The target is a DUF6950 domain-containing protein from Bosea spartocytisi, or possibly one domain of it, and the starting binder is a nanobody of 115 residues. All structures here are modeled, and every effect on binding is a prediction drawn from them rather than a measurement.

Target sequence: MTLADYLRDGAARPFAWDACDCCSWACAWVMLRRGVDPSQPWRGRYRTARGAIRQIRRAGGDFLDVVSKAMAAAGLVETSEPQSGDVGLVQTPAGLALAIRTPLGWAAKAERGIAAAPFRCLRAWSV

Starting nanobody, numbered sequentially along the chain: QVQLVESGGGLVQAGGSLRLSCAASGFTVSNYIMYWYRQAPGKEREWVAAILAVSGAAEYADSVKGRFTISRDNAKNTVYLQMNSLKPEDTAVYYCYVSRGGNYWGQGTQVTVSA

Backbone model:
């Protein structure tokens, strides 16, 4: 499947903390591209924003550190020049989220589809 | 309650075909990415195929690409794995999987491919 197919499907799916949230959506893309799910340690263990934060903190450290360790364990290499289809941890108005790089900026899962903008990227990984 | 029940496994000679079914209840399969995994004895469970929720687009592990086809029948709330040109290395327990408020696995169905 293409990045465009995945973005279209994500835009049509409602946001749900247990199936399609700000972290699991991008990690499912990595799974489909690389055969490994970076979020597997915490995927599906929450139904609310508070629960999702709790599961991430249980994995140890702050959010950036936890995500970075998970990406490294999944074999993803950090990049300072993200390309379309790469993933990054970005700052959105709703908080930190994992997003997928597109020609138009970063696409992150939002309550009503996909929010795409040139969000500030804290760290990115080649996919 | 979310439940996944696989069926269609069996013994088949190399080069043969099987179709696995995953009957789902407690949720609508077309609202979630549905996955097939497999686990050979003494090995880690490995991903085989996935089907996207809305579009129904499919993706496959390299080892099965061109031989296996994932599909679904929304009216029956069922996901399928058509396995063609089977090889002895395809011998494994095959699991249906969904992530939905938790990790949900079926009981698995055994596929055995003889040389």
């Amino acid at each position: 499947m293409t990045l465009a197919d995945y973005l279209r499907d994500g835009a049509a799916r409602p946001f749900a903390w247990d199936a399609c949230d700000c972290c699991s959506w991008a990690c499912a893309w990595v799974m489909l591209r690389r055969g490994v799910d970076p979020s597997q340690p915490w995927r599906g263990r929450y139904r609310t924003a508070r629960g999702a934060i709790r599961q991430i903190r249980r994995a140890g450290g702050d959010f950036l550190d936890v995500v970075s360790k998970a990406m490294a364990a999944a074999g993803l290499v950090e990049t300072s020049e993200p390309q379309s289809g790469d993933v990054g941890l970005v700052q959105t108005p709703a908080g930190l989220a994992l997003a997928i790089r597109t020609p138009l900026g970063w696409a992150a899962k939002a309550e009503r589809g996909i929010a795409a903008a040139p969000f500030r990227c804290l760290r990115a990984w080649s996919v | 309650q979310v439940q996944l029940v696989e069926s269609g496994g069996g013994l088949v000679q190399a080069g043969g075909s099987l179709r696995l079914s995953c009957a789902a209840s407690g949720f609508t399969v077309s609202n979630y990415i549905m996955y097939w995994y497999r686990q050979a004895p003494g090995k880690e469970r490995e991903w085989v195929a996935a089907i996207l929720a809305v579009s129904g687009a499919a993706e496959y592990a390299d080892s099965v690409k061109g031989r296996f086809t994932i599909s679904r029948d929304n009216a029956k709330n069922t996901v399928y794995l058509q396995m063609n040109s089977l090889k002895p290395e395809d011998t494994a327990v095959y699991y249906c999987y969904v992530s939905r408020g938790g990790n949900y696995w079926g009981q698995g169905t055994q596929v055995t491919v003889s040389a």

The nanobody uses all three CDRs and part of its framework. In CDR2, L52 lies against target M1, Y6 and D9, the backbones of V54 and S55 hydrogen-bond to target D9, and E59 bonds to the backbone of target M1. Framework Y37 and W47 cover target M31, while I33 and Y32 of CDR1 meet target Y6 and A19. In CDR3, S99 rests on target R43 and G101 pairs backbone to backbone with target D18. Each mutant is built on the current lead, initially this design, and compared with it.

Carrying I33S and L52I, the nanobody is predicted to bind more weakly than the current lead. Both original side chains lean on target Y6, and the mutant has no reliable pose. Serine removes nonpolar surface and isoleucine moves a branch toward the backbone, so either could spoil the fit.

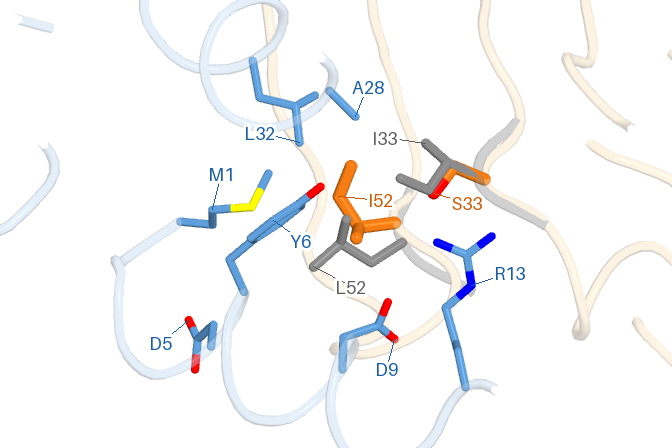
I33S and L52I overlaid on the earlier pose near target M1, Y6 and D9, with old side chains gray, new ones orange and target residues blue. In every panel, a dashed line is a polar contact in that particular model; a bond that most other predictions lack is treated as absent in the text.

The mutant with A58G and S99G is also expected to be looser than the lead. A58 in CDR2 only grazes target M1, and S99 lies against target R43. With glycines in their place, the complex cannot be modeled with confidence, perhaps because the loops become more flexible.

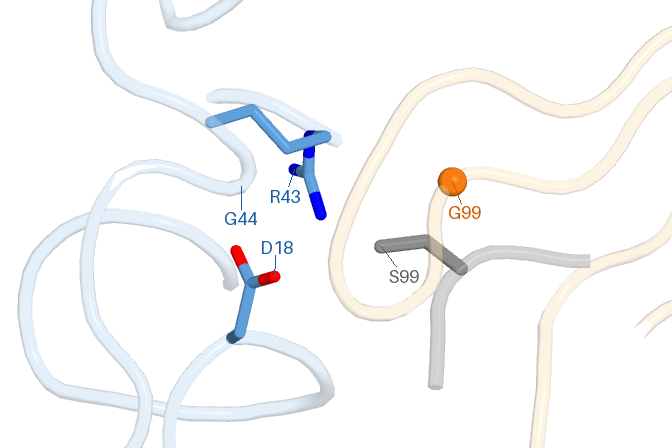
S99G beside target D18, R43 and G44.

With V29I, the nanobody ranks above the lead in predicted binding and replaces it. Neither residue at this CDR1 position touches the target steadily, but nearby N31 gains contact with target P14. The extra methylene may act indirectly by adjusting the loop.

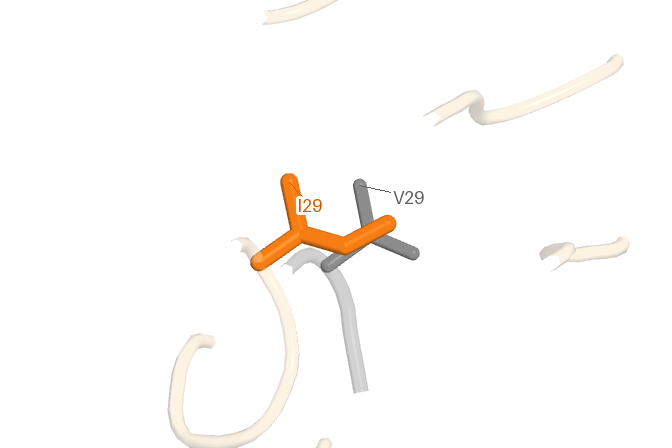
V29I, with no target residue close enough to be drawn.

For V54S with S55T, the computed consequence is a large loss of binding. In the lead, both positions offer backbone hydrogen bonds to target D9, and V54 touches target A12. The mutant finds no dependable pose. A smaller, polar residue at 54 or a branched one at 55 might unsettle this part of CDR2.

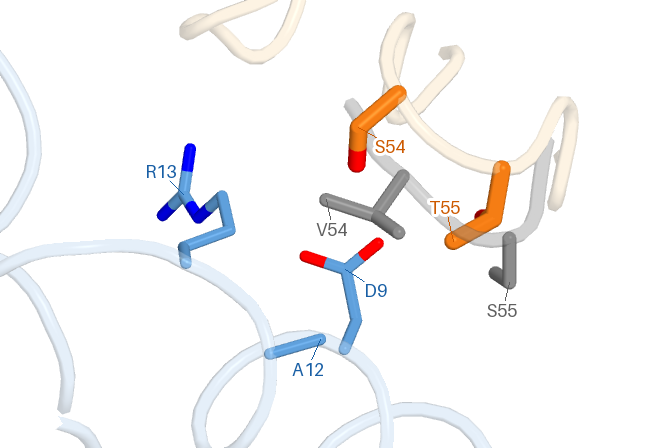
V54S and S55T overlaid on the earlier pose near target D9, A12 and R13.

Carrying Y35N, the nanobody is predicted to be a much weaker binder. Y35, at the end of CDR1, only brushes A28, M31 and L32 on a target helix, yet with asparagine the pose becomes uncertain. Such light contacts hardly explain the loss, though the ring may fill space or support its neighbors in ways a small amide cannot.

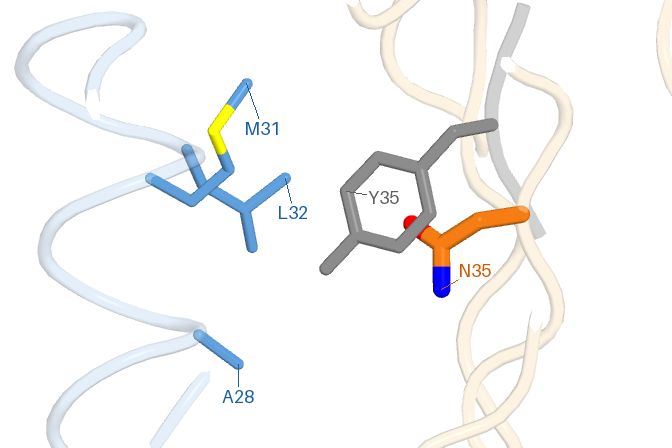
Y35N facing target A28, M31 and L32.

The mutant with V54I and S99R is expected to bind far more tightly and becomes the current lead. Where serine made only glancing contacts, R99 forms salt bridges with target D18 and D37, hydrogen-bonds to S39, Y46 and the D18 backbone, and lies against R43. Arginine suits such a site because its long chain delivers a positive group that can donate hydrogen bonds in several directions.

I54 keeps the backbone bond to target D9 and extends its contact from A12 to D9 and R13. Elsewhere, binder N103 gains a bond to the target R43 backbone, while G101 loses its pairing with D18. This mutant alone cannot divide the credit between its mutations.

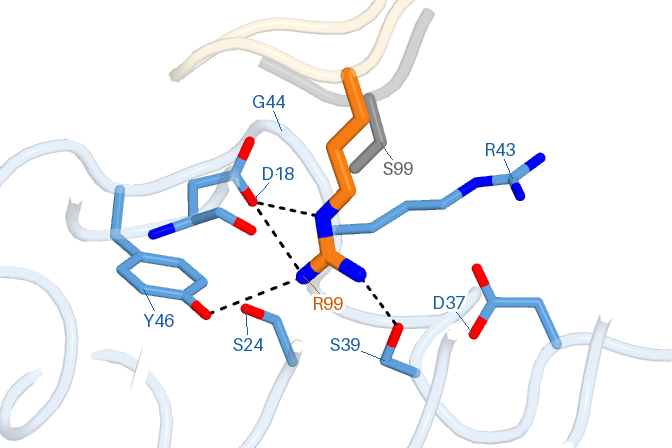
S99R among target D18, D37, S39, R43 and Y46.

With A57K, the nanobody falls far below the lead in predicted binding. A57 in CDR2 sits against target D5, so lysine might seem a natural partner, but no credible pose emerges. The position may lack room for a long side chain, whatever its charge.

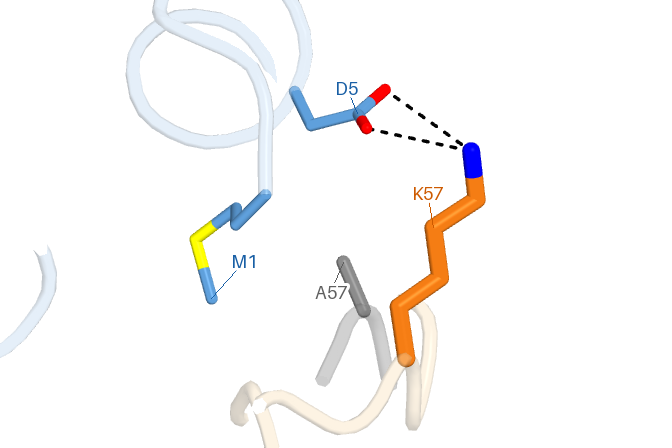
A57K next to target M1 and D5.

For N31L with I33P, the prediction is a large loss. N31 makes a backbone hydrogen bond to target R13 and touches P14, whereas leucine merely skims R13. P33 settles against R13, which I33 hardly reached. Proline restricts the backbone and may reshape CDR1, although the leucine could also be responsible.

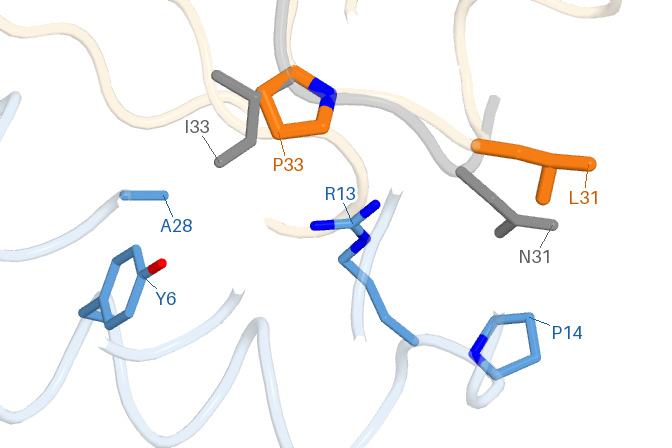
N31L and I33P near target Y6, R13, P14 and A28.

Carrying E59W, the nanobody is predicted to bind far more weakly. Glutamate hydrogen-bonds to the backbone of target M1 and rests on L32, while the tryptophan mutant cannot be placed reliably. A bulky indole lacks the carboxylate's ability to accept hydrogen bonds and may crowd the target's N-terminus.

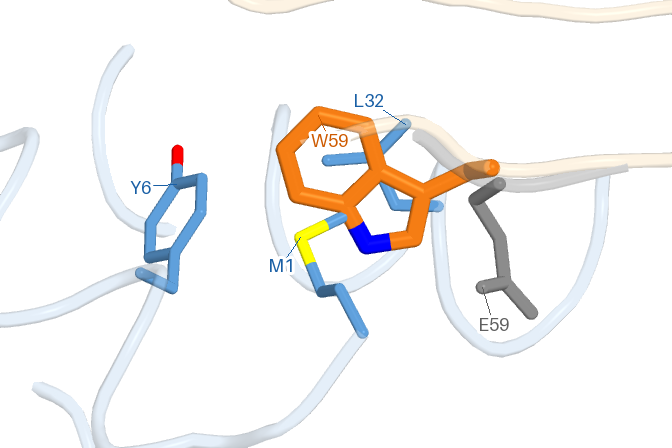
E59W overlaid on the earlier pose near target M1, Y6 and L32.

The I54T mutant is expected to be much looser than the lead. Threonine retains the backbone bond to target D9 and the contact with A12, but gives up packing against D9 and R13. Binder S55 loses its bond to D9, and R99 loses its bond to the D18 backbone and sits close to the like charge of target R43. A shorter, more polar side chain here appears to disturb the wider interface.

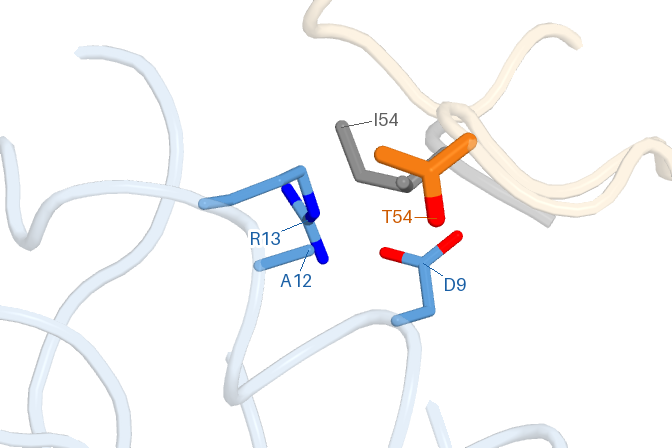
I54T beside target D9, A12 and R13.

With A53S and A57K, predicted binding ranks far below that of the lead. A53 bonds through its backbone to target D9 and touches R13, A57 meets D5, and the mutant has no trustworthy pose. Since A57K is very costly alone, little can be inferred about serine at 53.

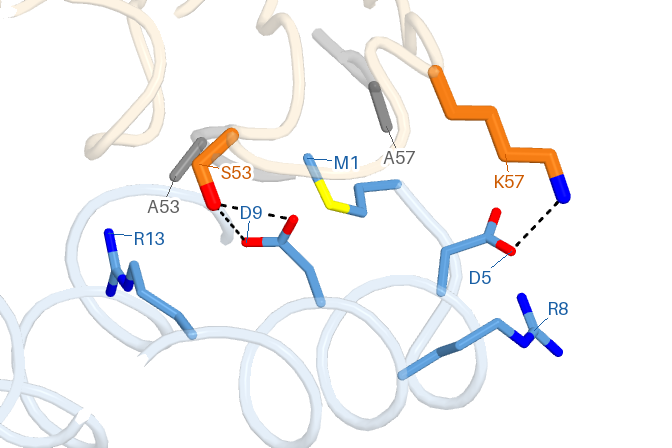
A53S and A57K near target D5, D9 and R13.

For R99A, the computed consequence is a large loss. Alanine still touches target R43, but the salt bridges to D18 and D37 and the hydrogen bonds of arginine all disappear. New contacts from binder Y37 to target M31 and from G102 to target D18 do not compensate. This single mutation supports R99 as an anchor of the interface.

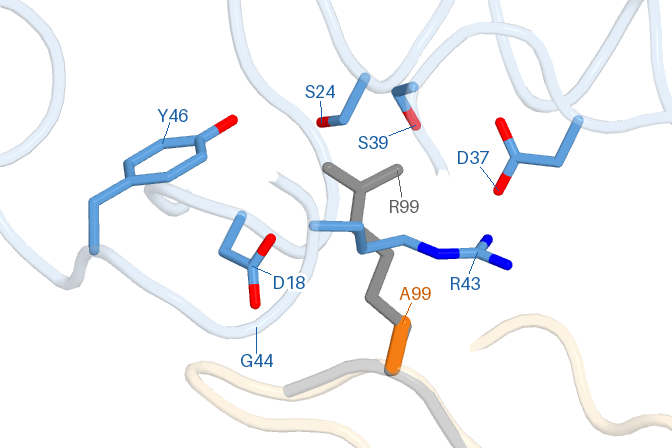
R99A among target D18, D37, S39, R43 and Y46.

Carrying I54R and R100N, the nanobody is predicted to be a stronger binder, and it becomes the current lead. R54 keeps only the contact with target A12. Positions 53, 54 and 55 all lose their backbone bonds to D9, while A58 gains a backbone pairing with target M1. In CDR3, position 100 lightly touches target D18 and A19 both before and after. These contacts do not readily explain the gain, and neither mutation can claim it alone.

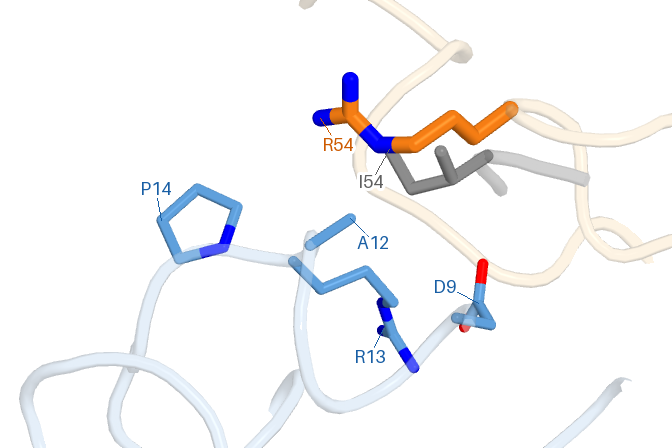
I54R near target D9, A12, R13 and P14.

The mutant with A57K and R99S is expected to be far looser. Lysine does reach target D5 here, but serine at 99 keeps only the contact with R43, surrendering the D18 salt bridge and the hydrogen bonds around it. Binder N103 and Y104 also lose contacts with target R43 and R47. The result agrees with the earlier single mutations at both positions.

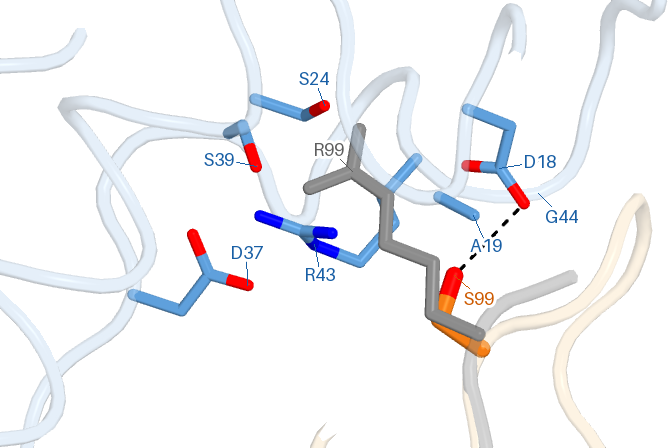
R99S near target D18, S39 and R43.

With Y32V and L52F, the nanobody ranks far below the lead in predicted binding. Y32 covers target A19, and L52 fits against M1, Y6 and D9. The mutant's pose is unresolved. Valine may be too short for the first site, or phenylalanine too bulky for the second.

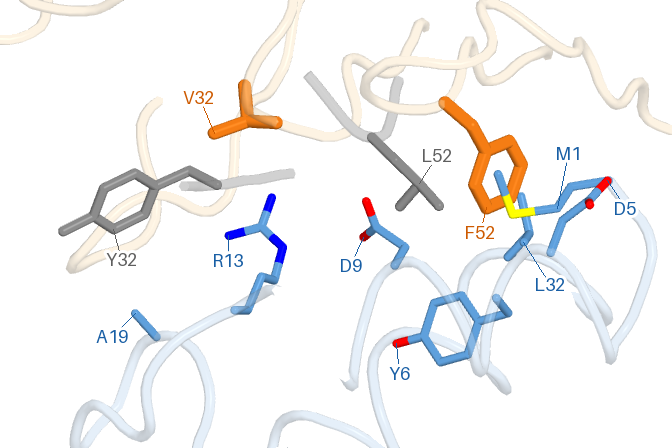
Y32V and L52F with target M1, Y6, D9 and A19.

For N100S, the prediction is essentially no difference, and the lead stays. Both small polar residues only graze target D18 and A19, which suggests a tolerant position. Neighboring R99 regains a salt bridge with target D37 and loses its hydrogen bond to Y46.

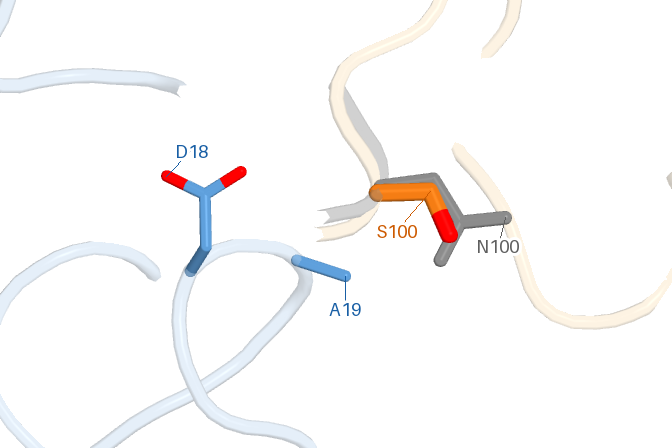
N100S beside target D18 and A19.

Carrying Y35L and L52N, the nanobody is predicted to bind much more weakly. The ring that brushes target A28 and M31 is removed, the leucine against M1 and Y6 turns polar, and no convincing pose remains. Either change could account for the loss.

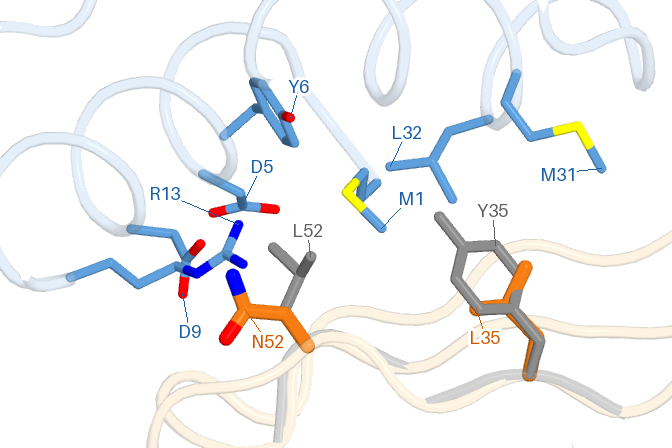
Y35L and L52N overlaid on the earlier pose near target M1, Y6, D9 and M31.

The Y97R mutant is expected to be far looser than the lead. Y97 in CDR3 hydrogen-bonds to target R43, whereas arginine makes only faint contact with D37. Binder N103 and Y104 lose their hold on target R43 and R47, although R99 gains a salt bridge with D37 and G102 a backbone bond to D18. Another positive charge is plausibly ill suited to the neighborhood of R43.

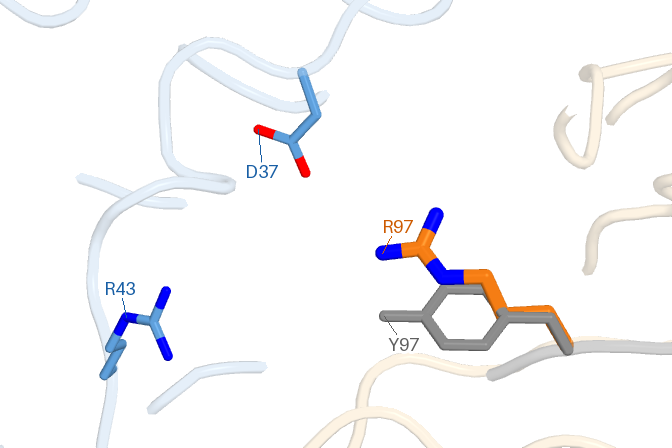
Y97R between target D37 and R43.

The best design overall carries V29I, V54R, S99R and R100N. Its interface is modeled with confidence, and it is predicted to bind far better than the starting nanobody.

Final sequence: QVQLVESGGGLVQAGGSLRLSCAASGFTISNYIMYWYRQAPGKEREWVAAILARSGAAEYADSVKGRFTISRDNAKNTVYLQMNSLKPEDTAVYYCYVRNGGNYWGQGTQVTVSA

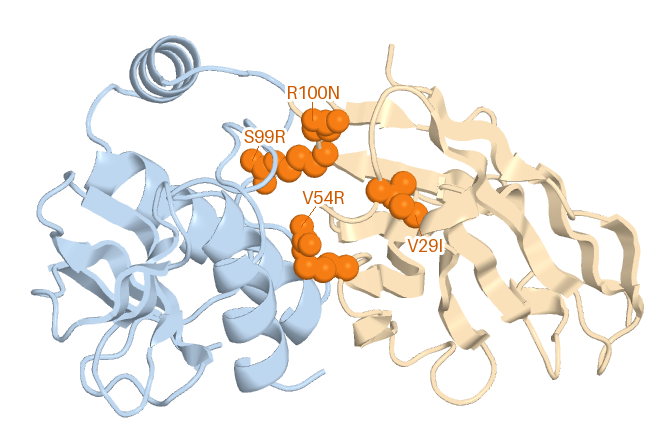
The final complex, with the target pale blue, the nanobody pale orange and side chains that differ from the start as orange spheres.

The predictions favor a binder that holds both the target's polar loops and its N-terminal region. At the loops, they favor arginine at binder position 99, reaching target D18, S39 and Y46, and tyrosine at 97, bonding to target R43. Binder N103 and Y104 add hydrogen bonds to R43 and R47, while position 100 accepts asparagine or serine.

At the N-terminal region, they favor glutamate at binder position 59 for the target M1 backbone, a small alanine at 57 and a long side chain at 54, either isoleucine or, in company with N100, arginine. Tyrosine at 35 and isoleucine at 29 are preferred despite little or no direct contact. N31, Y32, I33 and L52 are best retained, though the evidence comes only from paired mutations. The changes to avoid are a short side chain at 99, arginine at 97, lysine at 57, tryptophan at 59, threonine at 54 and loss of the ring at 35.